# A nanobody against a Burkholderiaceae DUF1064 protein

The surface covered here belongs to a DUF1064 domain-containing protein from Burkholderiaceae. It combines part of a helix with nearby strands and loops, and mixes hydrophobic side chains with charged ones and histidines.

Target sequence: MQQLGRLPTGRMNKTEAAYAAVLAARLHAGEILWFRFEAHKLRLADNTFYTPDFTVITAAGQTEYHEVKGRWTDKARAKTKIAADQYPYRFIAIQRDGRHGWRVEDLTGRRW

Starting nanobody: EVQLVESGGGLVQPGGSLRLSCAASGFTYSDSIDSWVRQAPGKGLEWIGRIDSSGSTKYNPSLESLVTISRDNSKNTLYLQMNSLRAEDTATYYCARLDRYYSGSYVRFKLYWGQGTTVTVSS

Modelled complex:
């Protein structure tokens, strides 16, 4: 049995690990039910895949993919939007916002 | 800028009790969740519990009978009462505050950590 409140480590960079701490706090607050680093690999096209940083299950039972960047580029944002257009899940862009903060933007596809 | 400072750690005998404090300064938001987390030597972080802005608490089920979290809003201080301490409760204890607020069209979160206070349970 995994320890309650244990943060995933290993392949996370520092920014992803810092965001995982936010998700853990939200888990213990009851705002989300579950999260895991790089749990799903999404096909975008033949031989083209996208692995979002975090899979999150909200308290309402929705699946969200959270993509974390210290700095968002137009290229990175476009890849997330391409995934968001193809899948009926929420796609959330997370940007580091100062030493302690995070900015959250919903990139979920419009038809969903 | 929010600062969190833990205090009250030290050496305690097995079976003893200890109350830790976390003094908060510099914060202005009322929608916050305050938590206690510990890290035993060589181990990962273990969540102890949290108290929300309404005073509602939730605890790690494995620790629920041994700990109590409270907050004194007049002193802006979070407390952790621990009872029946054992050697395995030896750890560095951290408080954390998660603030949520809105800035324009964005939801923002800030997570603050204290520097920790060390508790040693030994004969």
């Amino acid at each position: 049995m995994q320890q309650l409140g244990r943060l995933p480590t290993g392949r996370m960079n520092k920014t992803e690990a810092a965001y995982a701490a936010v998700l853990a706090a939200r888990l213990h607050a009851g705002e989300i039910l579950w999260f895991r680093f790089e749990a799903h690999k999404l096909r975008l096209a033949d031989n083209t895949f996208y692995t979002p940083d975090f899979t999150v299950i909200t308290a309402a039972g929705q699946t969200e993919y959270h993509e974390v960047k210290g700095r968002w580029t137009d290229k990175a944002r476009a890849k997330t939007k391409i995934a968001a257009d193809q899948y009926p899940y929420r796609f959330i862009a997370i940007q580091r916002d100062g030493r302690h903060g995070w900015r959250v933007e919903d990139l979920t596809g419009r038809r969903w | 800028e929010v600062q969190l400072v833990e205090s009250g750690g030290g050496l305690v005998q097995p079976g003893g009790s200890l109350r830790l404090s976390c003094a908060a300064s510099g914060f202005t938001y009322s929608d916050s969740i305050d938590s206690w987390v510990r890290q035993a030597p060589g181990k990962g972080l273990e969540w102890i519990g949290r108290i929300d802005s309404s005073g509602s608490t939730k605890y790690n089920p494995s620790l629920e009978s041994l700990v109590t979290i409270s907050r004194d809003n007049s002193k802006n201080t979070l407390y952790l009462q621990m009872n029946s301490l054992r050697a395995e409760d030896t750890a560095t204890y951290y408080c954390a505050r998660l603030d949520r607020y809105y800035s324009g069209s964005y939801v923002r979160f800030k997570l603050y950590w204290g520097q920790g206070t060390t508790v040693t349970v030994s004969s």

All structures and outcomes are computed predictions, and none is a laboratory measurement. Numbering runs sequentially along each chain and follows no antibody scheme. Every mutation lies in the binder's third complementarity-determining region (CDR3) and is compared with the reference, the best design so far.

## 1. Asparagine in place of Arg100

The starting design has no reliable pose, so Arg100 has no assignable partner. Here is what asparagine does to this binder: it lowers predicted affinity. The pose stays uncertain, and contacts cannot explain the loss.

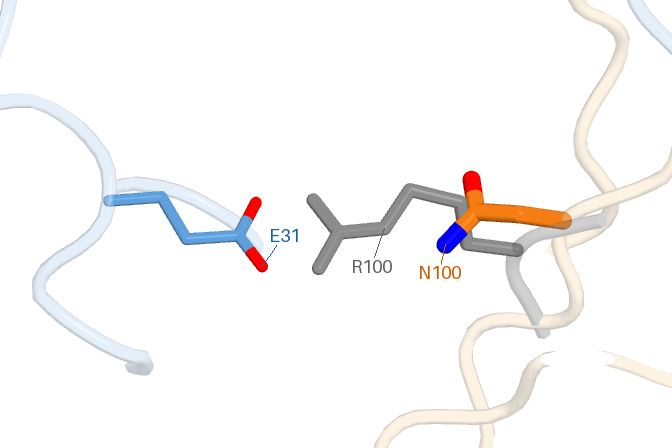
Asparagine (orange) in place of Arg100 (gray), with target Glu31 (blue). Each close-up shows one of several predicted models, with close polar atoms joined by dashes; the text counts only contacts that most of the models share.

## 2. Leucine in place of Arg100

The same arginine gives way to a hydrophobic side chain. Swap in leucine and the design ends up a weaker predicted binder. It too lacks a dependable pose, though both replacements remove a positive charge, which may matter.

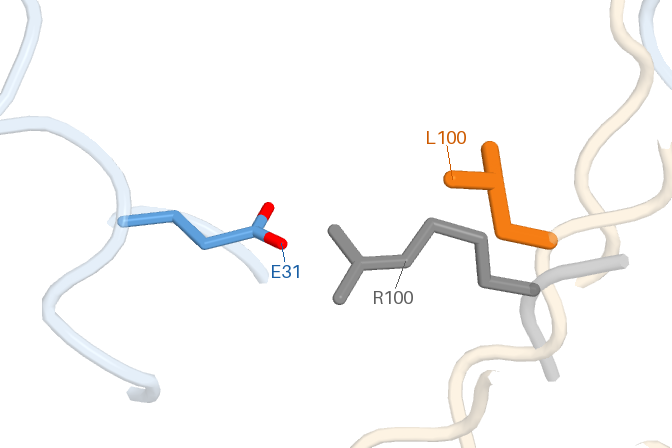
Leucine in place of Arg100, with target Glu31.

## 3. Tyrosine in place of Val107

Val107 is small and branched, with no established contacts. Following the change to tyrosine, the target is expected to be bound worse than by the reference. The ring may be too bulky, but the structure is too uncertain to say.

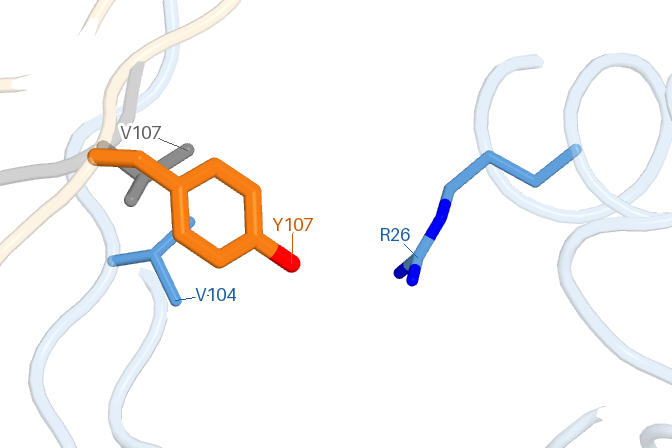
Tyrosine in place of Val107, with target Arg26 and Val104.

## 4. Arginine in place of Phe109

The partners of Phe109 are likewise unresolved. When arginine is introduced into the reference, modelled binding declines. No trustworthy pose emerges, so a need for the aromatic ring is only a guess.

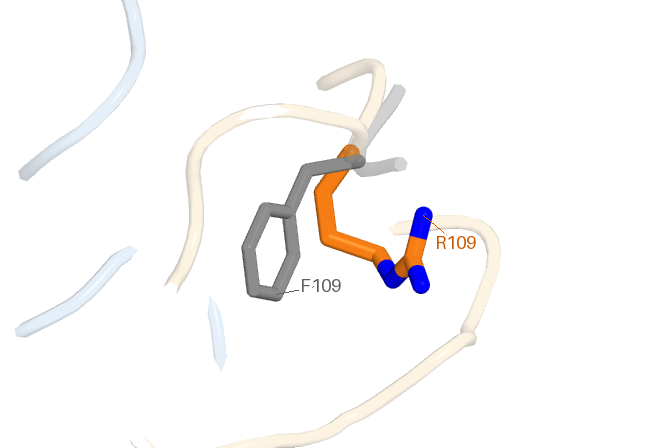
Arginine in place of Phe109, with the old binder laid onto the new pose and no target residue near enough to draw.

## 5. Lysine in place of Arg108

This mutation keeps the charge of Arg108, whose contacts are undefined. The verdict on lysine is reduced predicted binding. The binder's placement remains doubtful, but the result suggests that charge alone is not enough here.

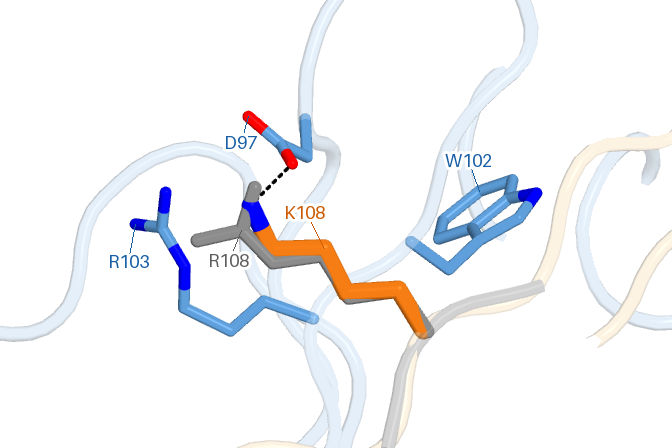
Lysine in place of Arg108, with target Asp97, Trp102 and Arg103.

## 6. Histidine in place of Tyr112

Tyr112, also without a known partner, gives way to a smaller, more polar ring. Histidine lowers this binder's computed affinity. There are no reliable contacts to explain why, and the starting design remains the reference.

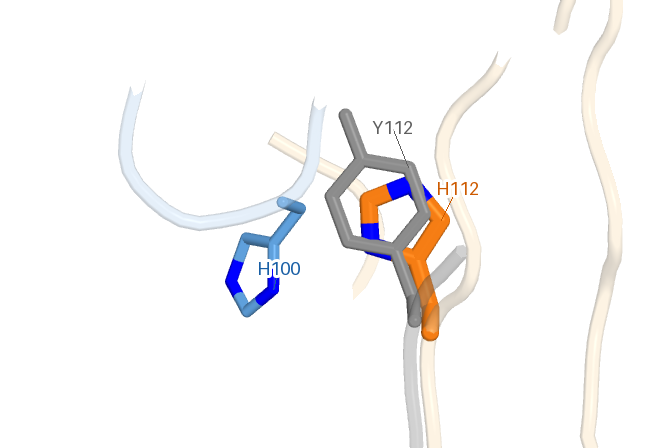
Histidine in place of Tyr112, with target His100.

## 7. Leucine in place of Val107

Leucine adds one carbon to Val107, whose contacts are still unknown. Swap it in and the design ends up a stronger predicted binder, becoming the reference. The pose is now credible: Leu107 rests against target Val104, and their backbones share a hydrogen bond. Leucine probably offers more hydrophobic reach than valine without tyrosine's bulk.

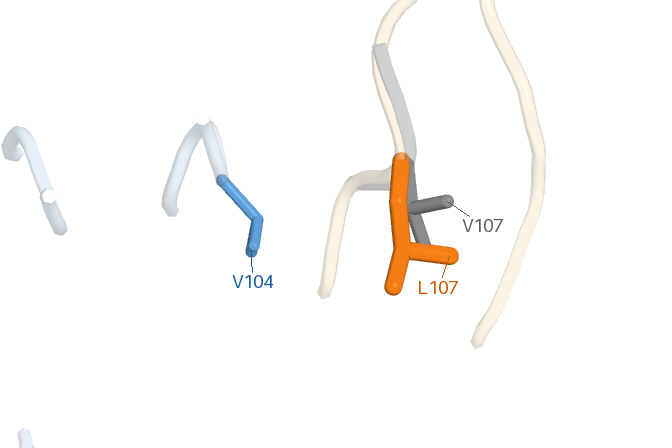
Leucine in place of Val107, with target Val104.

## 8. Alanine in place of Arg100

In the reference, binder Arg100 only grazes target Glu31. Following the change to alanine, the target is predicted to be bound far worse. The pose becomes unreliable, which so light a contact hardly explains. Longer-range charge attraction could account for all three neutral replacements faring poorly.

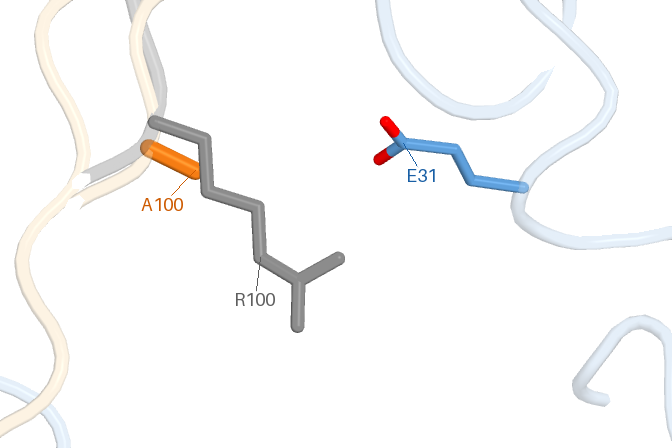
Alanine in place of Arg100, with target Glu31.

## 9. Serine in place of Lys110

Lys110 lies against target His100. When serine is introduced, modelled binding improves, and this variant becomes the reference. Ser110 merely brushes target His100 and Gly101, while binder Arg100 gains a salt bridge to target Glu31. A short side chain may let CDR3 settle more comfortably beside the target's loop.

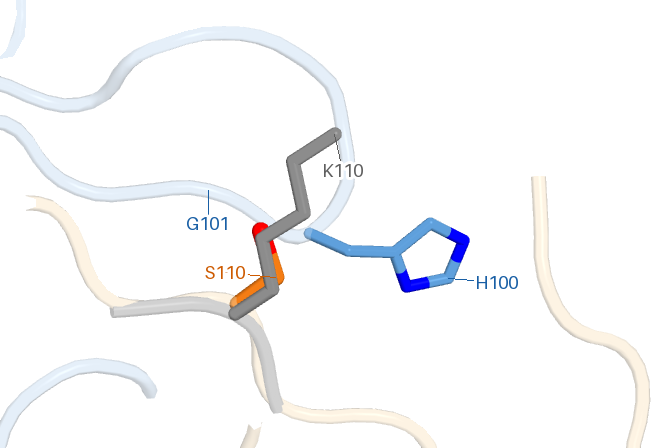
Serine in place of Lys110, with target His100 and Gly101.

## 10. Tryptophan in place of Arg108

Arg108 forms a salt bridge with target Asp97 and lies against target Arg103, despite their like charges. The verdict on tryptophan is reduced predicted binding. Its ring contacts target Asp97, Trp102 and Arg103, but the salt bridge is gone. That ion pair seems worth more than the added packing and relief from repulsion.

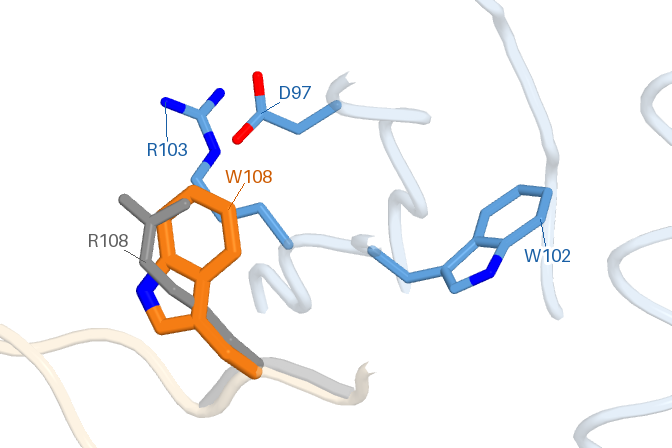
Tryptophan in place of Arg108, with target Asp97, Trp102 and Arg103.

## 11. Tyrosine in place of Phe109

Phe109 sits among target Val22, Arg26, Trp102 and Val104, with a backbone hydrogen bond to Trp102. Here is what tyrosine does: it raises predicted affinity greatly, giving a new reference. Tyr109 keeps the backbone bond and most of the packing, and adds hydrogen bonds to target Arg26 and Glu31. Binder Arg50, in CDR2, also gains one to the backbone of target His28. The hydroxyl likely satisfies polar groups at the rim of a hydrophobic patch.

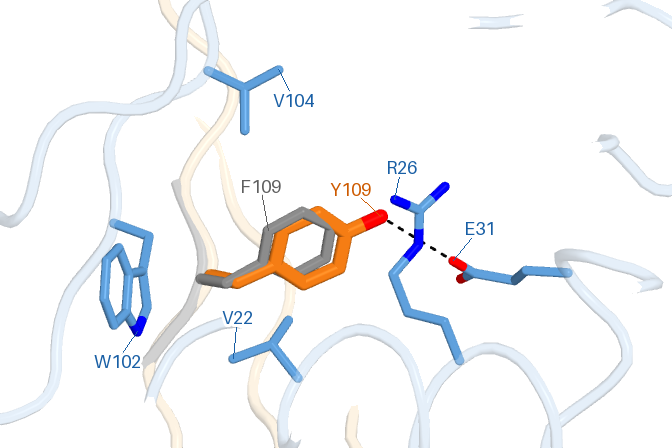
Tyrosine in place of Phe109, with target Val22, Arg26, Glu31, Trp102 and Val104.

## 12. Phenylalanine in place of Tyr106

Tyr106 leans on target Arg103 and Glu105. Swap in phenylalanine and the design is expected to bind much like the reference, which keeps its tyrosine. Phe106 retains only the Arg103 contact, suggesting that the hydroxyl and the Glu105 contact add little.

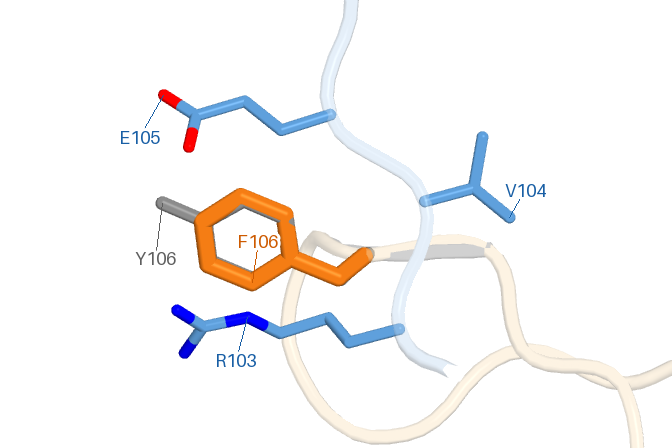
Phenylalanine in place of Tyr106, with target Arg103, Val104 and Glu105.

## 13. Serine in place of Tyr112

Tyr112 packs against target His100. Following the change to serine, the target is predicted to be bound far worse than by the reference. Ser112 scarcely reaches the histidine. Together with trial 6, this suggests that a large ring is needed to cover that loop residue.

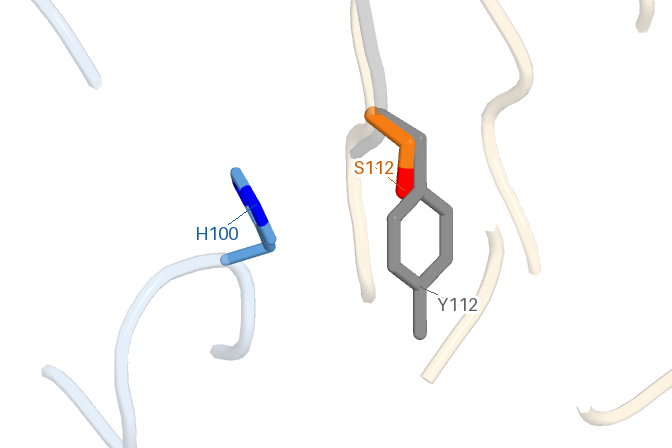
Serine in place of Tyr112, with target His100.

## 14. Valine in place of Leu111

Leu111 contacts Ala21 and Val22 on the target's helix, while its backbone hydrogen-bonds to target His100. When valine is introduced into the reference, computed binding declines sharply. The binder can no longer be placed with confidence. Valine is probably too short to reach the helix while the backbone holds the loop.

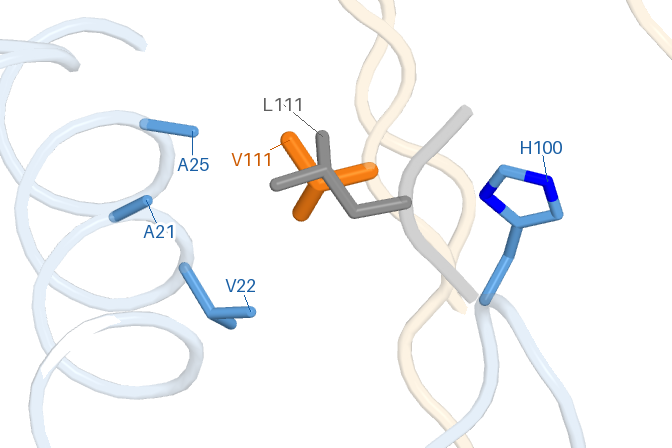
Valine in place of Leu111, with target Ala21, Val22, Ala25 and His100.

## 15. Glutamine in place of Tyr109

Tyr109 spans the target's helix and strand, hydrogen-bonding to its Arg26 and Glu31. The verdict on glutamine is greatly reduced predicted binding. No dependable pose remains. As with arginine in trial 4, hydrogen-bonding groups apparently cannot substitute for the aromatic ring.

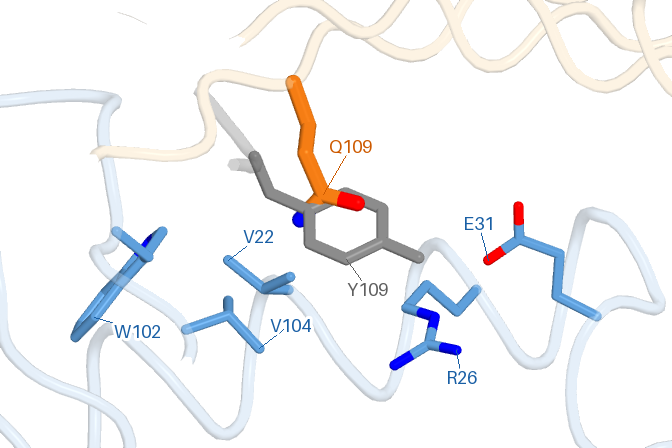
Glutamine in place of Tyr109, with target Val22, Arg26, Glu31, Trp102 and Val104.

## 16. Valine in place of Leu107

Leu107 meets target Val104 through both side chain and backbone. Restoring the starting valine lowers this binder's predicted affinity steeply. The backbone bond survives, but the packing does not. Three other binder contacts also go: Glu1's hydrogen bond to target His100, Arg108's packing against target Arg103, and Tyr109's hydrogen bond to target Glu31. Leucine's reach appears to steady the wider interface.

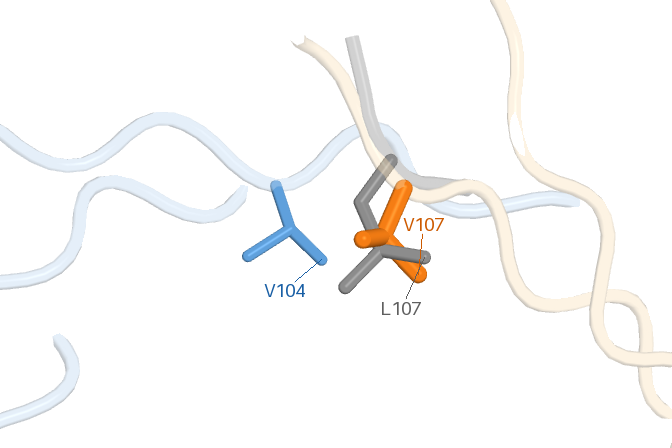
Valine in place of Leu107, with target Val104.

## 17. Valine in place of Leu98

Leu98 sits against Ala25 on the target's helix. Swap in valine and the design ends up a much weaker predicted binder. Val98 hardly reaches that alanine, the pose shifts, and binder Tyr109 loses its hydrogen bond to target Glu31. Because alanine protrudes so little, the binder probably has to supply the length.

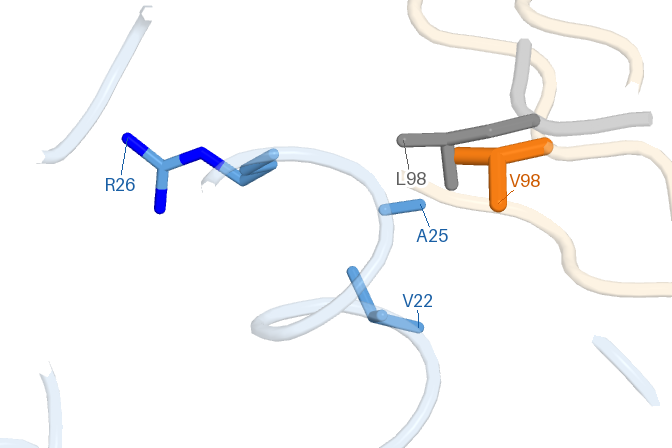
Valine in place of Leu98, with target Val22, Ala25 and Arg26.

## 18. Glutamine in place of Ser110

Ser110 lightly touches target His100 and Gly101. Following the change to glutamine, the target is expected to be bound worse than by the reference. Gln110 packs against target Gly101 and hydrogen-bonds to its backbone, so the contacts do not explain the loss. Since lysine also trails serine, a long, flexible side chain may be costly here.

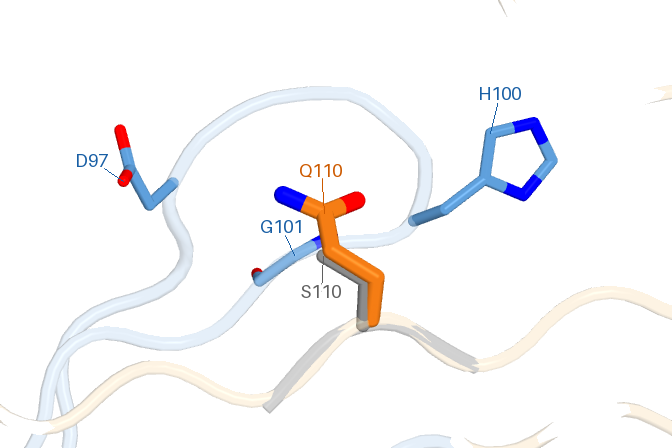
Glutamine in place of Ser110, with target Asp97, His100 and Gly101.

## What this target wants from a binder

The best design is the variant from trial 11, carrying Leu107, Tyr109 and Ser110. Its interface is confidently modelled, and it is predicted to bind far better than the start.

Final sequence: EVQLVESGGGLVQPGGSLRLSCAASGFTYSDSIDSWVRQAPGKGLEWIGRIDSSGSTKYNPSLESLVTISRDNSKNTLYLQMNSLRAEDTATYYCARLDRYYSGSYLRYSLYWGQGTTVTVSS

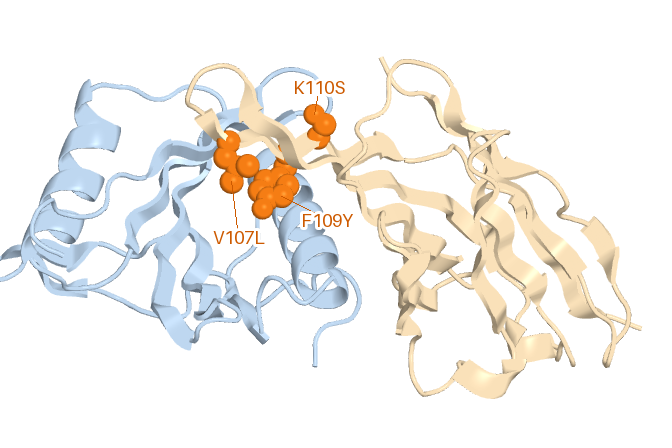
The whole final complex, with the target pale blue, the binder pale orange and side chains that differ from the start as orange spheres.

The predictions favor a CDR3 whose backbone at positions 107, 109 and 111 pairs with target Val104, Trp102 and His100. Outside CDR3, binder Ile33 meets target Ala29, binder Trp47 and Arg50 meet target His28, and binder Glu1 bonds to target His100, though no trial varies these residues.

For side chains, the predictions favor leucine at binder positions 98, 107 and 111 to reach the target's alanines and valines. They favor tyrosine at 109 for packing and hydrogen bonds, tyrosine at 112 to cover target His100, and arginine at 108 opposite target Asp97. Binder Arg100 outperforms every replacement tried, although its salt bridge is not among the final contacts. Position 106 accepts tyrosine or phenylalanine, and 110 does best with a small serine.

The changes they disfavor are shortening the leucines to valine, replacing the tyrosine rings at 109 or 112, substituting Arg100 or Arg108, and lengthening the side chain at 110.